The target is a bacterial HicB-like antitoxin domain-containing protein.

Target sequence: MGKTRAYKVIFEPAEEGGYTVYVPSLPGCISEGDTYEEALANVKEAIKGWIEVSEQFGDEIPQSDVIVDVVEISLSDEQTA

Starting nanobody, numbered sequentially like the target: QVQLVESGGGLVQPGGRLRLSCAASGFTGGIITMQWYRQSPGTERELVAAIAIKRGPQDYGDSVKGRFTISRDNAKTTVYLEMNSLKPEDTATYYCSAFHRGTYYWGRGTQVTVSS

Folding the sequences together gives this model.
Amino acid sequence: MGKTRAYKVIFEPAEEGGYTVYVPSLPGCISEGDTYEEALANVKEAIKGWIEVSEQFGDEIPQSDVIVDVVEISLSDEQTA
Amino acid sequence: QVQLVESGGGLVQPGGRLRLSCAASGFTGGIITMQWYRQSPGTERELVAAIAIKRGPQDYGDSVKGRFTISRDNAKTTVYLEMNSLKPEDTATYYCSAFHRGTYYWGRGTQVTVSS
Repeated sequence: MGKTRAYKVIFEPAEEGGYTVYVPSLPGCISEGDTYEEALANVKEAIKGWIEVSEQFGDEIPQSDVIVDVVEISLSDEQTA
Repeated sequence: QVQLVESGGGLVQPGGRLRLSCAASGFTGGIITMQWYRQSPGTERELVAAIAIKRGPQDYGDSVKGRFTISRDNAKTTVYLEMNSLKPEDTATYYCSAFHRGTYYWGRGTQVTVSS
């Protein structure tokens, strides 16, 4: 049975439309697409290609260790001196 | 036939600057991203910079952040690496790479030597 690997990816909507995507744990692994679905498909292929190149050169493949969280803040205090 | 041709390498003193170019030709359809990697003898290949060709977002290796800049000329399918504040540790063969249709393609490299 094949091995599934998971990588966290970050989508950024582009001003001209579409998305750019980067993979924090894989330096230089970036992609883009005209739609969310296209950008997702492209980044999956980019991750596969990145891993294949790293294996070809005997490099260590990084693990996905990024933590994503949501922090809530209050801005009402900016009026106090 | 697909081809990536690097140029602009050379010998420079510490603190100097160089500009590398990589011209892509023969690719049918779009190149998604292009990258610069570098390698010294006995070391692993290291990412220097990457750029998404259509939209322009960039990524950099930690060792060059703030000193090197990648840019593109989409009319010619050419990317550039502006290298400033060069250090002896930047000495390496610099390789251009392109990601196209699920495959990474590589140029033959250009030598950069930073020595006093």

All structures and binding effects here are computed estimates that await experimental confirmation.

In the predictions, Ala50→Asn/Ala52→Arg/Asp59→His appears to compromise binding severely. In the starting CDR2, Ala50 and Ala52 lie against target Gly28 and Glu32, respectively, and Asp59 hydrogen-bonds to the Gly28 backbone. The mutant cannot be placed reliably. Crowding at the two alanine sites is plausible, but no substitution is isolated. The starting design remains the incumbent, the best design so far.

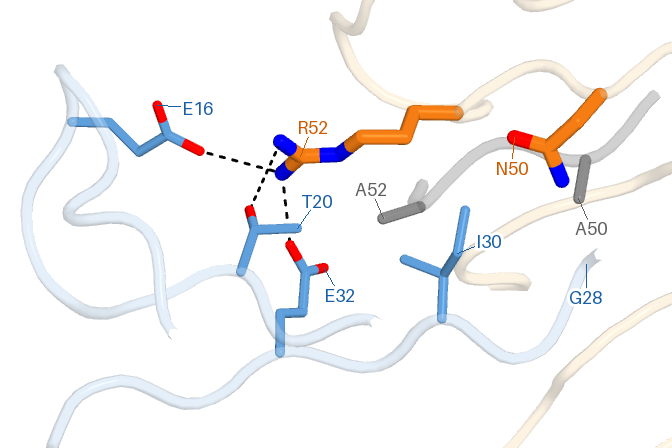
Ala52→Arg and Ala50→Asn (old side chains gray, new ones orange) with target Gly28, Ile30 and Glu32 (blue). Dashes in these pictures mark polar contacts in a single prediction; the description keeps to bonds found in a majority of the models.

Model output for Ala50→Gln/Phe99→Leu/Tyr104→Met shows greatly impaired binding. In the incumbent's CDR3, Phe99 covers Glu45 and Ala46 of a target helix, and Tyr104 covers its Gly49 and Val53. The mutant yields no dependable complex and is discarded. Like the preceding one, it enlarges binder position 50, suggesting limited room there.

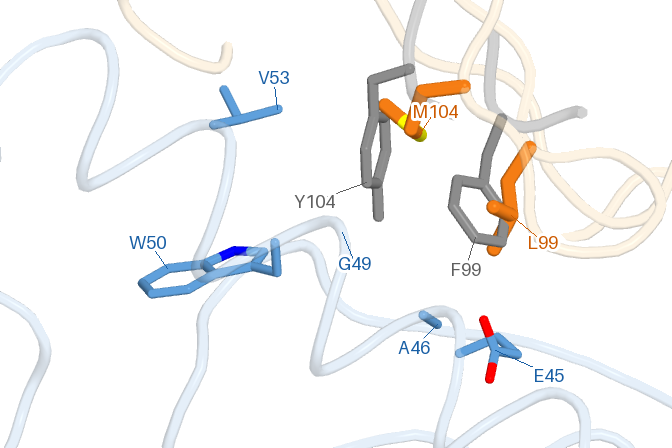
Tyr104→Met and Phe99→Leu with target Glu45, Ala46, Gly49 and Val53.

If Asp59→Asn is tested, it is expected to come out level with the incumbent. The amide keeps the hydrogen bond to target Gly28 and adds contact with target Ile30. A negative charge therefore seems unnecessary here, and the incumbent stays.

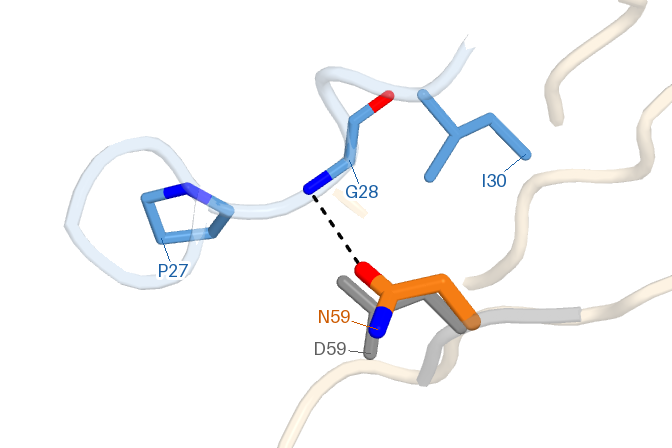
Asp59→Asn with target Pro27, Gly28 and Ile30.

The Pro57→Met mutant, built from the incumbent, is predicted to be much the stronger binder. Proline at this CDR2 position touches only target Thr20, whereas methionine also reaches Tyr22 and Ile30. A flexible, nonpolar side chain suits these strand residues, although removing proline's backbone constraint could also explain the gain. Met57 is carried forward.

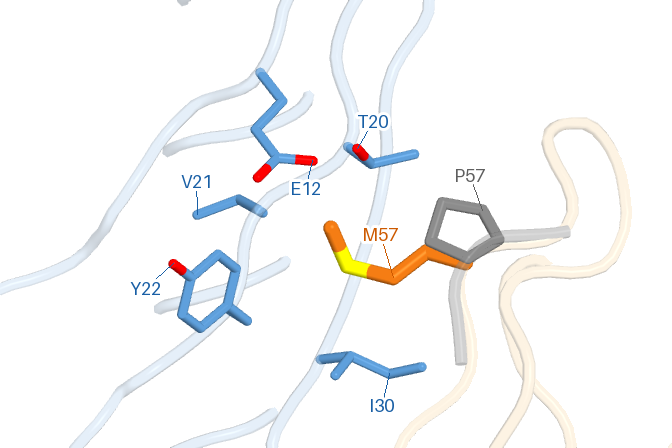
Pro57→Met with target Thr20, Tyr22 and Ile30.

With Ile32→Leu/Arg55→Gly/Asp59→Ser, modelled binding weakens sharply. Binder Arg55 forms salt bridges with target Glu32 and Asp34, hydrogen-bonds to the backbone of Gly17 and Gly33, and lies along neighboring residues. Glycine keeps only a backbone bond to target Glu32. Binder Leu32 gains packing and Ser59 still bonds to target Gly28, so the missing arginine is the likeliest cause. The mutant is dropped.

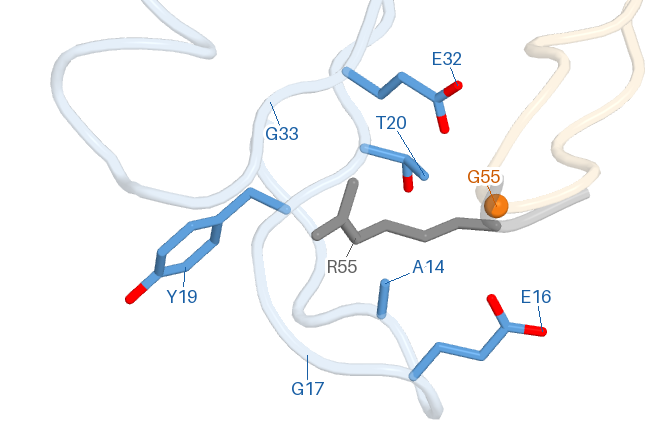
Arg55→Gly with target Glu16, Gly17, Thr20 and Glu32.

When Thr33→Ser/Ile53→Met/Met57→Ala is introduced, the computed complex is about as tight as before, and the incumbent stands. Ser33 in CDR1 trades packing on target Ile30 for a hydrogen bond to its backbone. Binder residue 53 holds target Glu32 through its main chain, which methionine does equally. Ala57 loses target Tyr22 and Ile30, so either those contacts are dispensable or the other substitutions compensate.

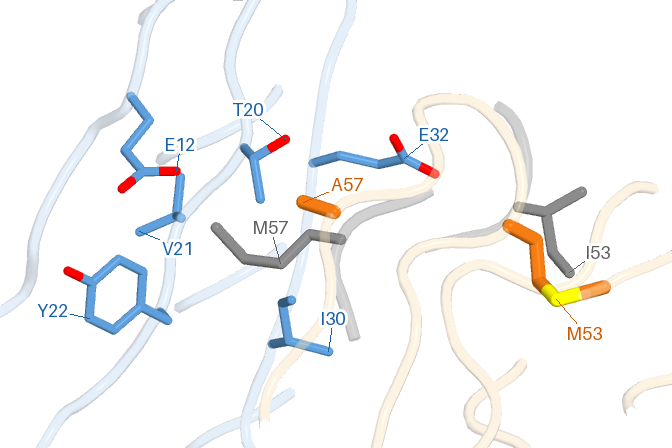
Met57→Ala and Ile53→Met with target Thr20, Tyr22, Ile30 and Glu32.

By the calculation, Ile53→Met/Met57→Gly/Phe99→Leu appears neutral and is not adopted. Met53 keeps its backbone bond, Leu99 meets target Ala46 instead of Asn42 and Glu45, and Gly57 only grazes the surface that methionine covers. Tolerance of glycine suggests that the earlier gain owes something to the removal of proline itself.

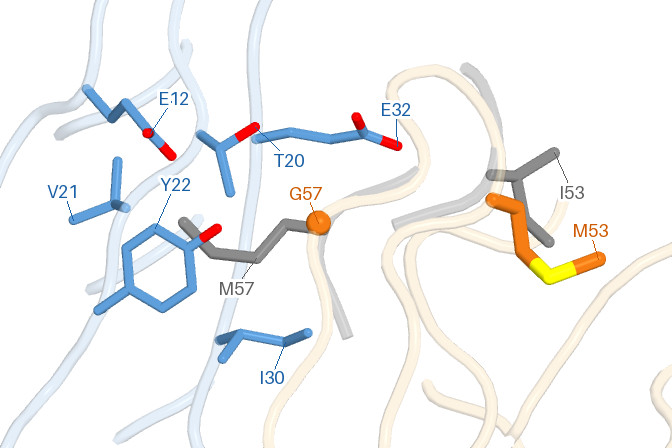
Met57→Gly and Ile53→Met with target Thr20, Tyr22, Ile30 and Glu32.

For Thr33→Ser/Ile53→Met/Met57→Gly, the model gives essentially unaltered binding. Gly57 again gives up most of methionine's packing, while Ser33 both touches target Ile30 and bonds to its backbone. Binder Tyr37 also gains a hydrogen bond to the backbone of target Pro27. These additions may offset the loss, and the incumbent is retained.

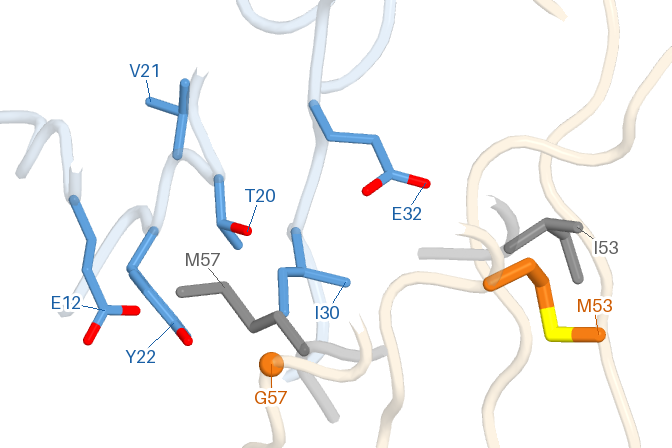
Met57→Gly and Ile53→Met with target Thr20, Val21, Tyr22, Ile30 and Glu32.

If tested, Arg55→Lys/Asp59→Glu/Phe99→Met is expected to finish ahead of the incumbent. Lys55 occupies the same acidic patch as arginine, pairing with target Glu16 and Asp34 rather than Glu32 and Asp34. The longer Glu59 keeps the bond to target Gly28 and reaches Ile30, Met99 rests on target Ala46, and binder Tyr37 bonds to target Pro27. This comparison cannot apportion the credit, and all three substitutions are carried forward.

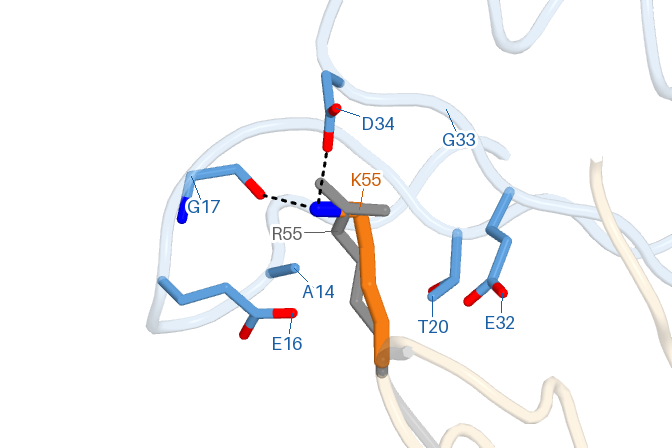
Arg55→Lys with target Glu16, Gly17, Glu32 and Asp34.

The Ile51→Leu/Ala52→Lys/Lys54→Met mutant is modelled as a far weaker binder than the incumbent and is rejected. It has no trustworthy bound structure, so only the old contacts offer clues. Binder Ile51 hardly meets the target, Ala52 sits against target Glu32, and Lys54 forms a salt bridge with target Asp34. Either a long side chain at 52 or loss of the charge at 54 could be responsible.

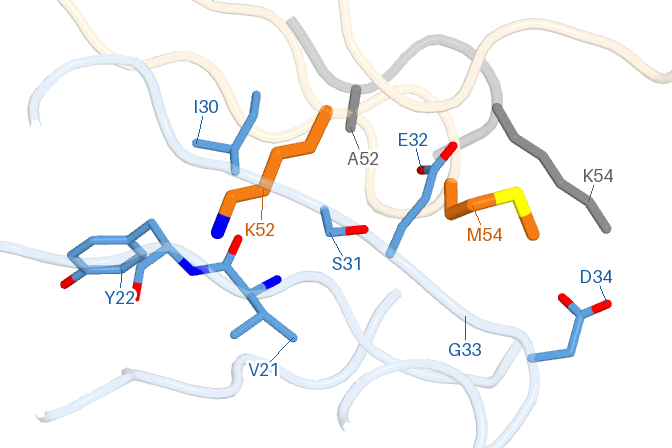
Ala52→Lys and Lys54→Met, superimposed on the incumbent's pose, with target Ile30, Glu32 and Asp34.

With Glu59→Asp, predicted binding weakens, so Glu59 stays. This reversion isolates a benefit of the longer side chain at constant charge. Aspartate still bonds to target Gly28 but no longer reaches Ile30. Framework contacts also shift: binder Tyr37 and Leu47 lose their interactions with target Pro27, and binder Arg45 loses a salt bridge to target Asp59. Since binder Asn59 touches Ile30 without benefit, length may matter through the overall seating of the nanobody.

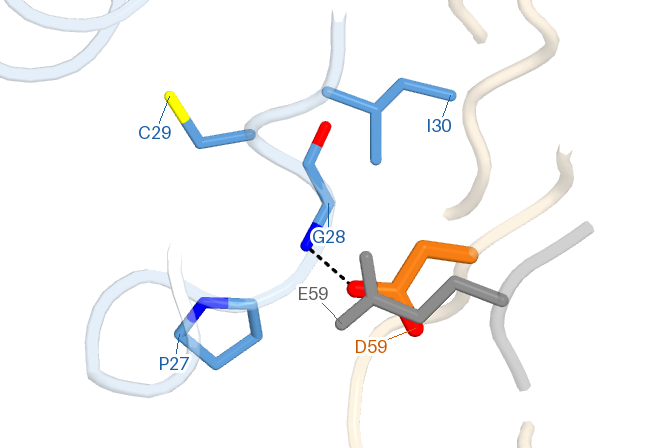
Glu59→Asp with target Pro27, Gly28, Cys29 and Ile30.

When Ile51→Met/Ala52→Ser/Tyr104→Asn is introduced, computed affinity is little different, and the incumbent holds. Met51 remains peripheral. Ser52 adds a hydrogen bond to target Glu32, consistent with a site that accepts small residues. Asn104 gives up tyrosine's packing against target Gly49 and Trp50, but keeps Val53 and bonds to the Gly49 backbone, which may compensate.

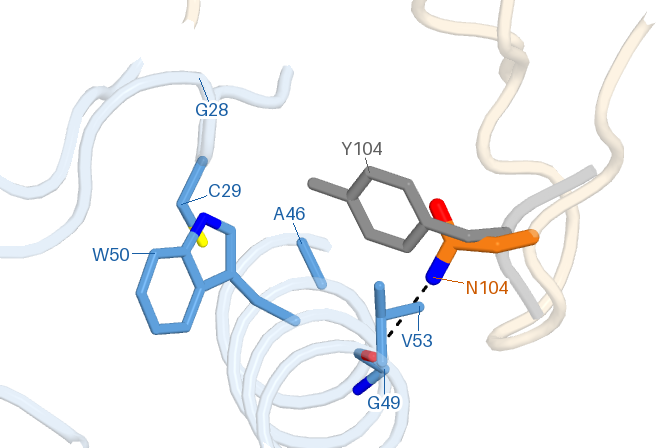
Tyr104→Asn with target Gly49, Trp50 and Val53.

According to the prediction, Thr33→Ser alone appears neutral. Serine adds a hydrogen bond to the backbone of target Ile30, while binder Glu59 loses contact with that residue. Either small hydroxyl-bearing side chain seems to serve, and Thr33 is kept.

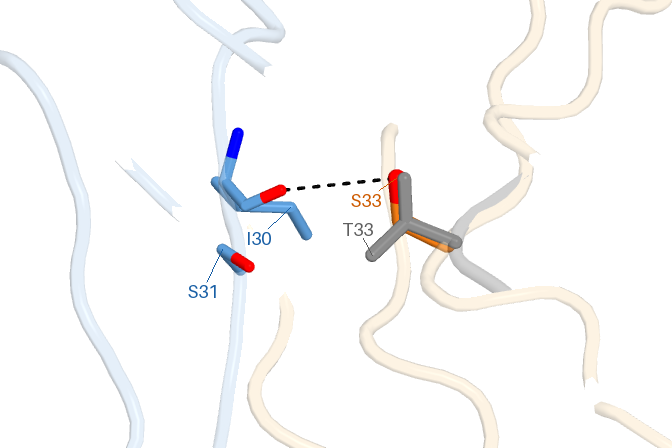
Thr33→Ser with target Ile30 and Ser31.

Model output for Lys55→Arg/Met57→Gly/Met99→Leu indicates roughly unchanged binding, leaving the incumbent in place. Arg55 keeps the salt bridge to target Asp34, and Leu99 preserves the contact with target Ala46. Gly57 largely vacates target Thr20, Tyr22 and Ile30, again suggesting that methionine's packing is not essential.

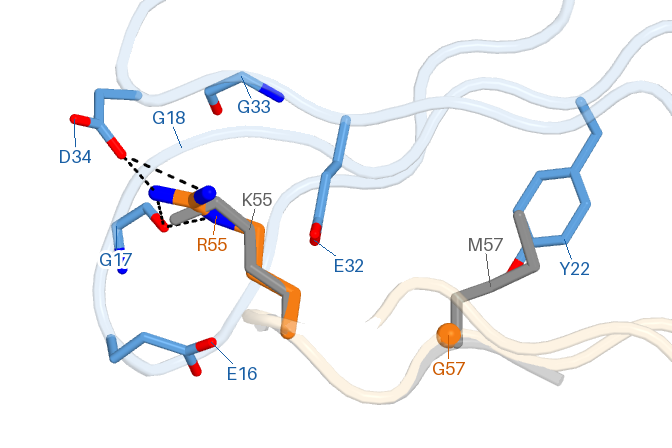
Lys55→Arg and Met57→Gly with target Glu16, Tyr22, Glu32 and Asp34.

Tested alone, Lys55→Arg is expected to draw level with the incumbent, so Lys55 remains. Arginine exchanges the salt bridge with target Glu16 for one with Glu32 and retains Asp34. The acidic patch apparently accepts either cation, making lysine an unlikely source of the earlier three-substitution gain.

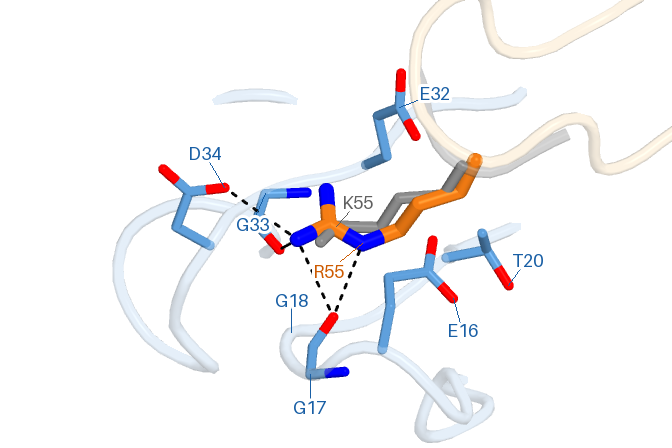
Lys55→Arg with target Glu16, Glu32 and Asp34.

The Gly29→Phe/Glu59→Gln/Met99→Glu mutant, built from the incumbent, is predicted to be the stronger binder and replaces it. Phe29 in CDR1 makes no persistent target contact, Gln59 reproduces glutamate's contacts with target Gly28 and Ile30, and Glu99 only brushes target Ile30 and Ala46. Binder Tyr37 loses its bond to target Pro27. The contacts do not explain the improvement, and no single substitution can be credited.

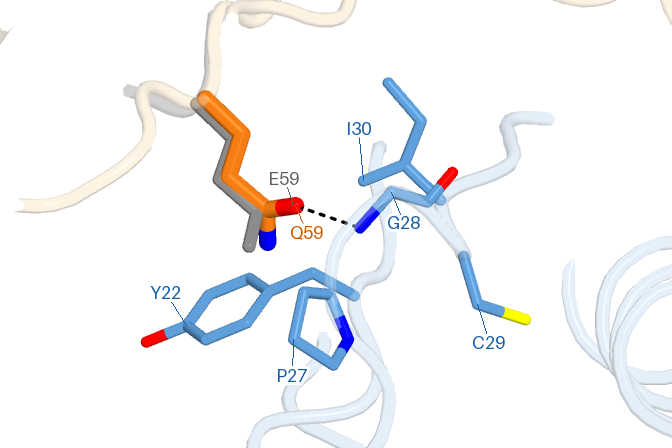
Glu59→Gln with target Pro27, Gly28 and Ile30.

The best design overall is Gly29→Phe/Arg55→Lys/Pro57→Met/Asp59→Gln/Phe99→Glu. Its interface is confidently modelled, and it is predicted to bind far better than the starting nanobody.

Final sequence: QVQLVESGGGLVQPGGRLRLSCAASGFTFGIITMQWYRQSPGTERELVAAIAIKKGMQQYGDSVKGRFTISRDNAKTTVYLEMNSLKPEDTATYYCSAEHRGTYYWGRGTQVTVSS

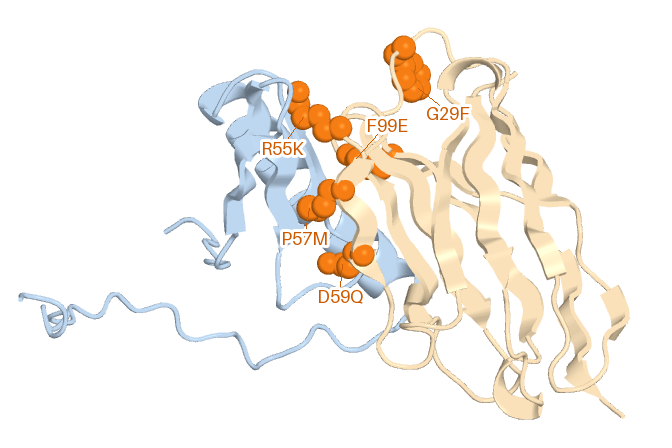
The final complex, with the target pale blue, the binder pale orange and side chains that differ from the start as orange spheres.

The predictions favor an interface carried by CDR2, with the backbone of binder residues 53 to 55 bonded to target Glu32. Lysine or arginine at 55 suits the acidic patch of target Glu16, Glu32 and Asp34, supported by binder Lys54. Position 57 does much better with methionine than with proline, although alanine and glycine match methionine in combined mutants. Position 59 favors a longer polar side chain, glutamate or glutamine, that bonds to the backbone of target Gly28.

Around this core, binder position 33 takes threonine or serine against target Ile30. Binder Tyr104, Trp106 and Arg45 cover the target helix from Gly49 to Phe57, and neither 99 nor 104 appears to require an aromatic ring. The changes to avoid are large side chains at binder positions 50 and 52 and loss of positive charge at 54 or 55. Each accompanies a large predicted loss, though only in combination with other substitutions.